Q: The target is a GIY-YIG nuclease family protein from Alphaproteobacteria: MNKDDRKAAITAYKERKPKAAIYAIRCTAADALWVGPTLNPDSVQNRIWFTLRFGNHPNRDLQQAWTAHGADAFAIETLELFEPDADRYLRDNQLKDRAAHWRSKLDARPV

The starting antibody Fv is: VH: QVQLVQSGAEVKKPGASVKVSCKASGYTYTDYAIHWVRQAPGQGLEWMGYITPDKGKTKYAQNFQDRVTMTRDTSISTAYMELSRLRSDDTAVYYCARGFDLGDYTNFFAYWGQGTTVTVSS VL: DIVMSQSPSSLSASVGDRVTITCKSSQSILDSLLQDYDLAWYQQKPGKSPKLLIYWTVDRASGVPDRFSGSGSGTDFTLTISSLQPEDFATYYCQQDLKGTTFGQGTKLEIK

A: All structures and binding outcomes here are computed predictions, with no measurements behind them.

Q: Numbering each chain sequentially, what does heavy-chain D104Y do in CDR-H3?

A: Predicted binding is weaker. Asp104 has no consistent target contact, and the tyrosine variant cannot be placed reliably, so contacts do not explain the loss.

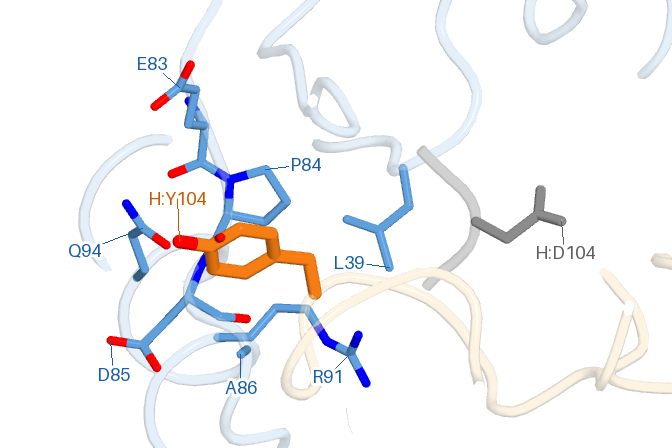
Heavy-chain D104Y is overlaid on the parent pose, with the old side chain gray, the new one orange and target residues, including Pro84 and Arg91, blue. Each close-up shows one of several predicted models, with close polar atoms joined by dashes; the discussion ignores those that don't recur across predictions.

Q: And next door, heavy-chain G103W?

A: It is predicted to destabilize the complex. Gly103 only grazes target Pro18, and the pose with tryptophan is uncertain. The loop may need glycine's flexibility or small size.

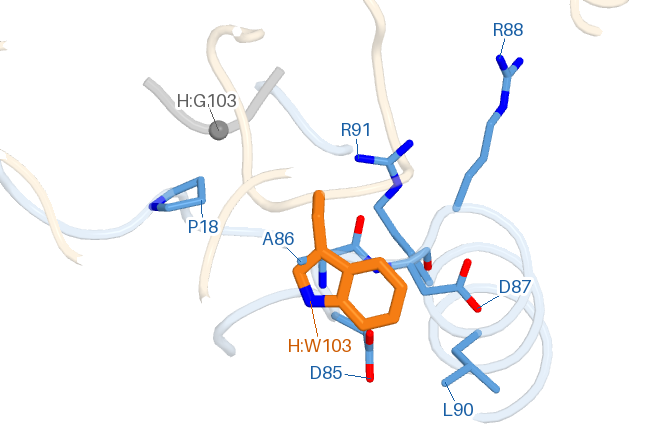
Heavy-chain G103W is overlaid on the parent pose near target Pro18, Asp87 and Arg91.

Q: What about light-chain L33F in CDR-L1?

A: The modelled interaction gets weaker. Leu33 nestles against target Pro37, Asp92, Leu95 and Lys96. Phenylalanine yields no dependable pose, perhaps because a rigid ring fits this patch less well than a branched chain.

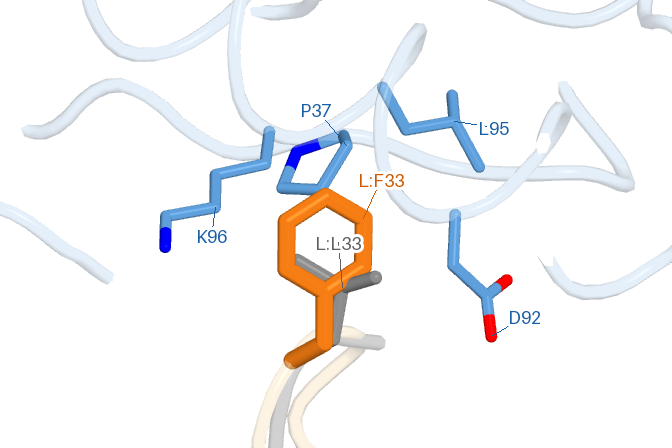
Light-chain L33F is shown with target Pro37, Asp92, Leu95 and Lys96.

Q: How does heavy-chain F100I in CDR-H3 fare?

A: Predicted binding is stronger, and this variant becomes the parent sequence. Neither residue keeps a steady hold on the target, so the benefit may be indirect, perhaps through loop shape.

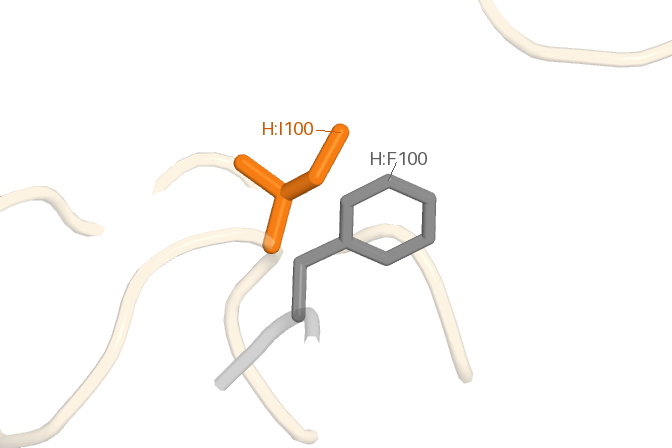
Heavy-chain F100I is shown with no target residue near enough to draw.

Q: What happens with heavy-chain L102D in the same loop?

A: The swap is predicted to diminish binding. Leu102 rests against target Pro18, whereas the aspartate variant has no reliable placement. A short, charged side chain is probably a poor partner for proline's nonpolar ring.

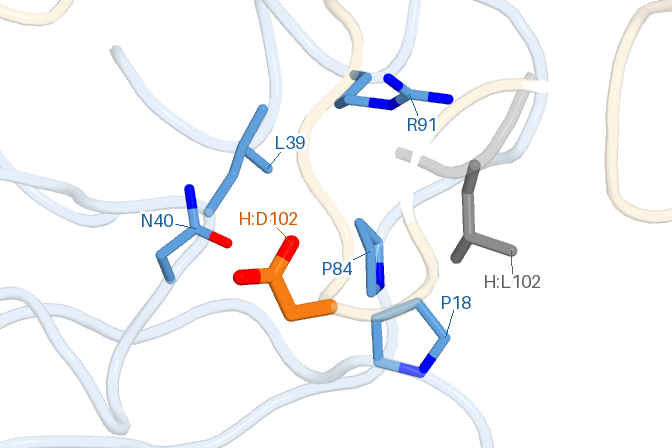
Heavy-chain L102D is overlaid on the parent pose near target Pro18, Pro84 and Arg91.

Q: And heavy-chain Y27H, over in CDR-H1?

A: Predicted binding is much weaker. Tyr27 makes no lasting target contact, and the histidine variant's pose is uncertain. Tyrosine might support the antibody's own loop, but the contacts give no explanation.

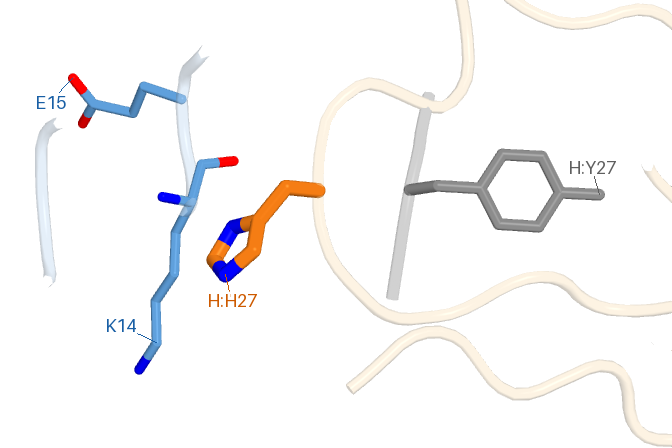
Heavy-chain Y27H is shown with target Lys14 and Glu15.

Q: What does heavy-chain L102E do?

A: It is predicted to destabilize the complex greatly. Leucine's contact with target Pro18 gives way to an uncertain pose. Glutamate is longer than aspartate yet also loses, which suggests the position prefers a nonpolar side chain.

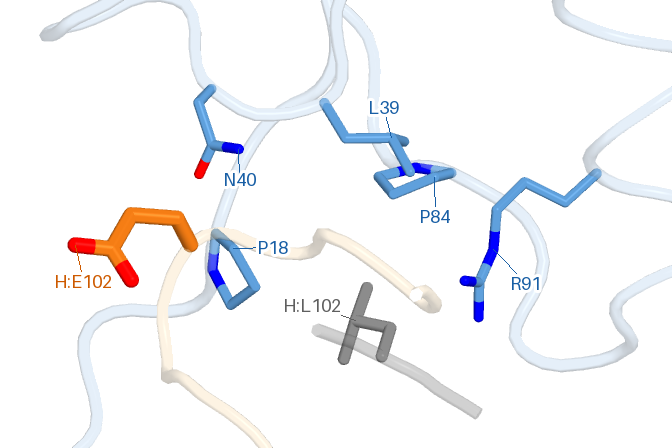
Heavy-chain L102E is overlaid on the parent pose near target Pro18, Asn40 and Pro84.

Q: Suppose light-chain Q35M and D38R come together in CDR-L1?

A: The modelled interaction gets much stronger, and both swaps join the parent sequence. Gln35 touches only target Val111, while Met35 also reaches Pro58 and Asn59, plausibly because a flexible, nonpolar chain suits that surface.

Light-chain Asp38 pairs with target Arg88 in the starting design but has no steady contact just before this swap. Arg38 puts a like charge near that arginine, and heavy-chain Asp104 now lies near target Asp87, also a like charge. The methionine packing looks the likelier benefit, but neither swap is tested alone.

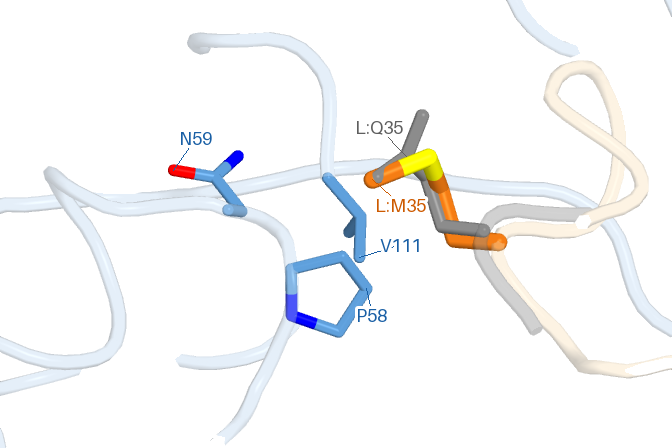
Light-chain Q35M is shown with target Pro58, Asn59 and Val111.

Q: How does heavy-chain L102E behave in this new parent sequence?

A: Predicted binding is again far weaker. Here Leu102 lies against target Pro18 and Pro84 and makes a backbone hydrogen bond to Arg91. Glu102 instead contacts target Asn40 and hydrogen bonds to it.

Nearby, heavy-chain Asp104 leaves target Asp87 and trades its bond to the Arg88 backbone for a backbone bond to Arg91. Heavy-chain Tyr105 also loses its packing against target Arg88. The new polar contacts apparently cannot make up for the lost packing.

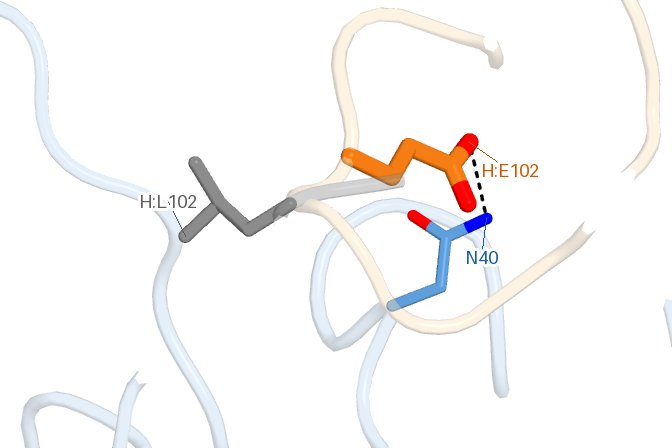
Heavy-chain L102E is shown by target Asn40, with the parent antibody overlaid on the new pose.

Q: What about heavy-chain Y105Q in CDR-H3?

A: Predicted binding is essentially unchanged, and the parent sequence keeps tyrosine. Tyr105 contacts target Leu39, Arg88, Arg91 and Asp92, with a hydrogen bond to Asp92. Gln105 retains only Leu39 and Arg91, while light-chain Leu34 gains target Thr38. The ring and its hydroxyl seem dispensable, or their loss is offset.

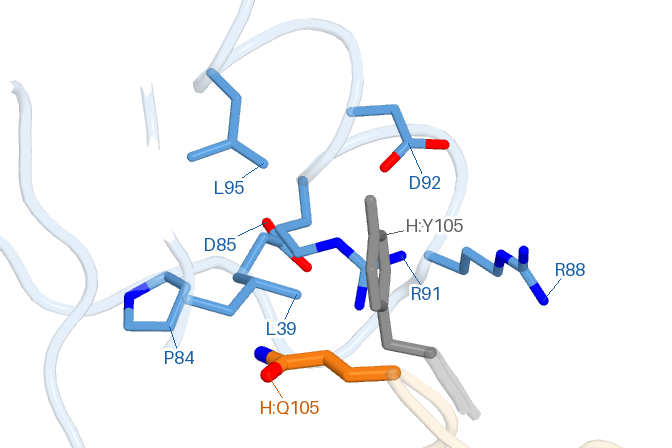
Heavy-chain Y105Q is shown with target residues including Leu39, Arg88, Arg91 and Asp92.

Q: And heavy-chain D31N in CDR-H1 together with light-chain R38E?

A: The pair is predicted to diminish binding. Heavy-chain Asp31 forms a salt bridge with target Lys17, which neutral Asn31 merely brushes. Light-chain Glu38 turns the like-charge pairing with target Arg88 into a salt bridge, while heavy-chain Tyr105 loses its hydrogen bond to target Asp92. The losses may outweigh the new bridge, though the swaps' effects cannot be separated.

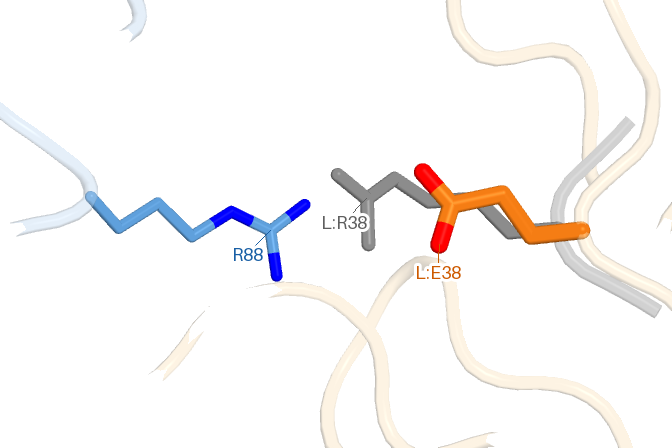
Light-chain R38E is shown with target Arg88.

Q: What comes of light-chain D36Q in CDR-L1 with W56E in CDR-L2?

A: The modelled interaction gets weaker. Asp36 packs against target Arg47 and forms a salt bridge with it, whereas Gln36 only skims Asn40 and Arg47. Position 56 goes from skimming those target residues to bridging with Arg47. The hydrogen bond from heavy-chain Tyr105 to target Asp92 also disappears. An acid at the new position seemingly does not substitute for the original arrangement.

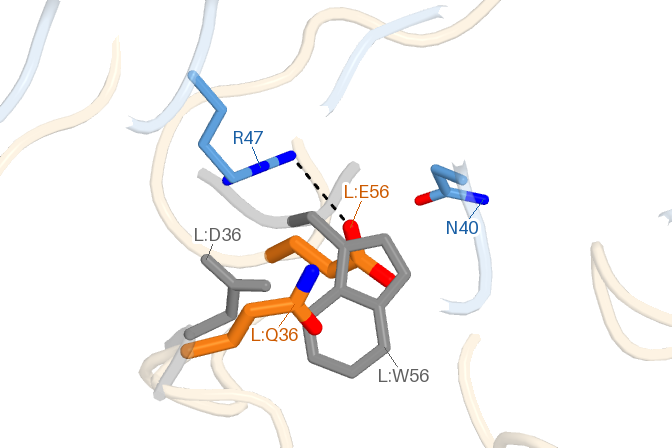
Light-chain W56E and D36Q are shown with target Asn40 and Arg47.

Q: How about heavy-chain D101N in CDR-H3 plus light-chain L33G?

A: Together they are predicted to destabilize the complex severely. Light-chain Gly33 gives up leucine's packing against target Pro37, Asp92, Leu95 and Lys96, leaving only a faint touch on Pro37. Heavy-chain Asp101 grazes target Leu39, Asn40 and Arg91, and Asn101 no longer reaches Arg91. Heavy-chain Tyr105 again loses its bond to target Asp92. The vacated leucine patch is a plausible cause, but removing the charge may matter too.

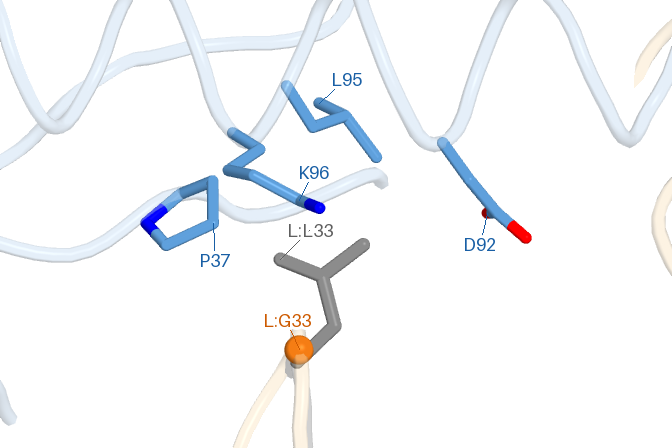
Light-chain L33G is shown with target Pro37, Asp92, Leu95 and Lys96.

Q: What does heavy-chain N107F do in CDR-H3?

A: It is predicted to boost binding and enters the parent sequence. Asn107 has no persistent target contact, and Phe107 just brushes target Arg88. Light-chain Trp56 also gains a backbone hydrogen bond to target Arg47. With so little direct contact, the ring may act by settling the neighbouring loops.

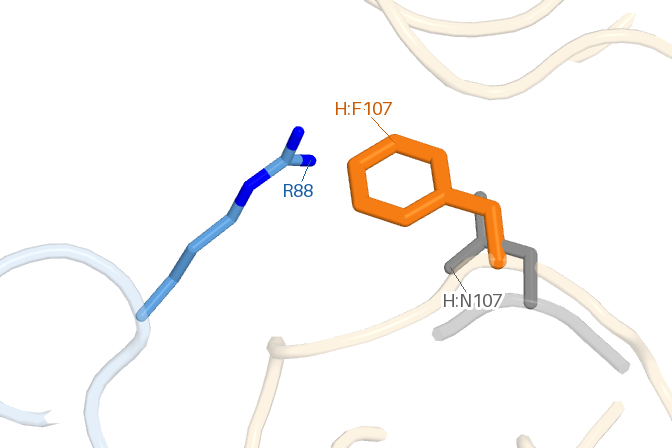
Heavy-chain N107F is shown with target Arg88.

Q: And heavy-chain D101E?

A: Predicted binding is weaker. In this parent sequence, Asp101 forms a salt bridge with target Arg91, while Glu101 only grazes Leu39, Asn40 and Arg91. Backbone hydrogen bonds vanish from light-chain Trp56 to target Arg47, and from light-chain Asp97 and Leu98 to target Arg88.

In return, heavy-chain Leu102 gains a backbone bond to target Arg91, and light-chain Asp36 and Val58 settle against target Arg47. Since the charge is unchanged, the extra length probably disturbs the fit.

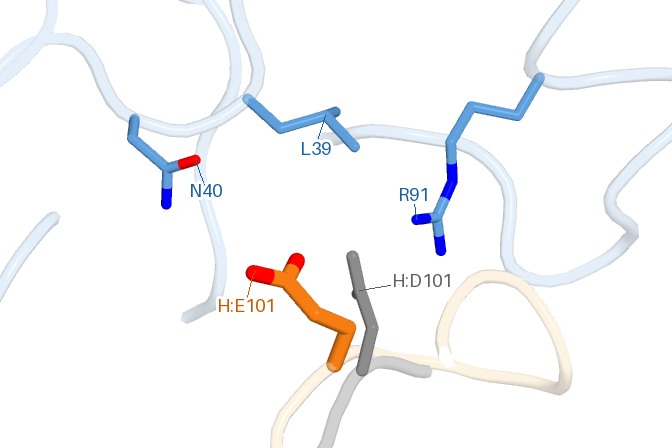
Heavy-chain D101E is shown with target Leu39, Asn40 and Arg91.

Q: Which variant ranks highest overall?

A: The one with heavy-chain F100I and N107F and light-chain Q35M and D38R. Its interface is modelled with confidence, and its predicted binding is much stronger than the starting design's. Its sequence is: VH: QVQLVQSGAEVKKPGASVKVSCKASGYTYTDYAIHWVRQAPGQGLEWMGYITPDKGKTKYAQNFQDRVTMTRDTSISTAYMELSRLRSDDTAVYYCARGIDLGDYTFFFAYWGQGTTVTVSS VL: DIVMSQSPSSLSASVGDRVTITCKSSQSILDSLLMDYRLAWYQQKPGKSPKLLIYWTVDRASGVPDRFSGSGSGTDFTLTISSLQPEDFATYYCQQDLKGTTFGQGTKLEIK

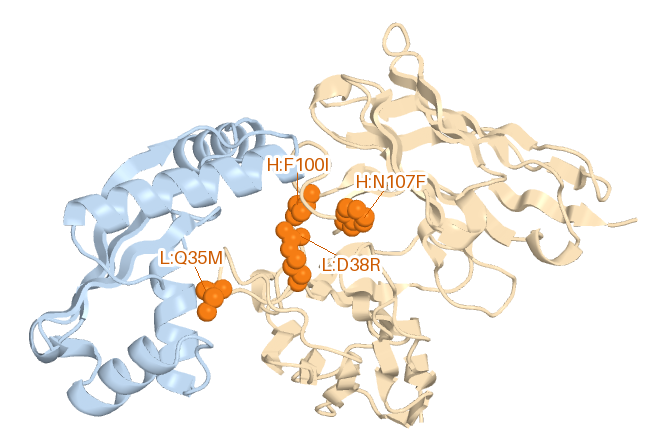
The final complex shows the target in pale blue and the antibody in pale orange, with side chains that differ from the start as orange spheres.

Q: What does this target want from a binder?

A: The predictions favor nonpolar, nonaromatic side chains on its packing patches: light-chain Leu33 against target Pro37 and Leu95, and heavy-chain Leu102 against target Pro18. Light-chain Met35 against target Pro58 and Val111 fits that pattern, though it is only seen to help alongside light-chain Arg38.

Around these patches, the favored model pairs opposite charges: light-chain Asp36 and Asp59 with target Arg47, heavy-chain Asp101 with target Arg91, and heavy-chain Lys57 with target Asp87. In the heavy chain, the predictions also prefer Tyr27, Ile100, Gly103, Asp104 and Phe107 to the alternatives tried, for reasons direct contacts hardly explain, while position 105 accepts tyrosine or glutamine.

They disfavor an acid at heavy-chain 102, a longer acid at heavy-chain 101, and phenylalanine or probably glycine at light-chain 33. They also argue against giving up an existing salt bridge to make another.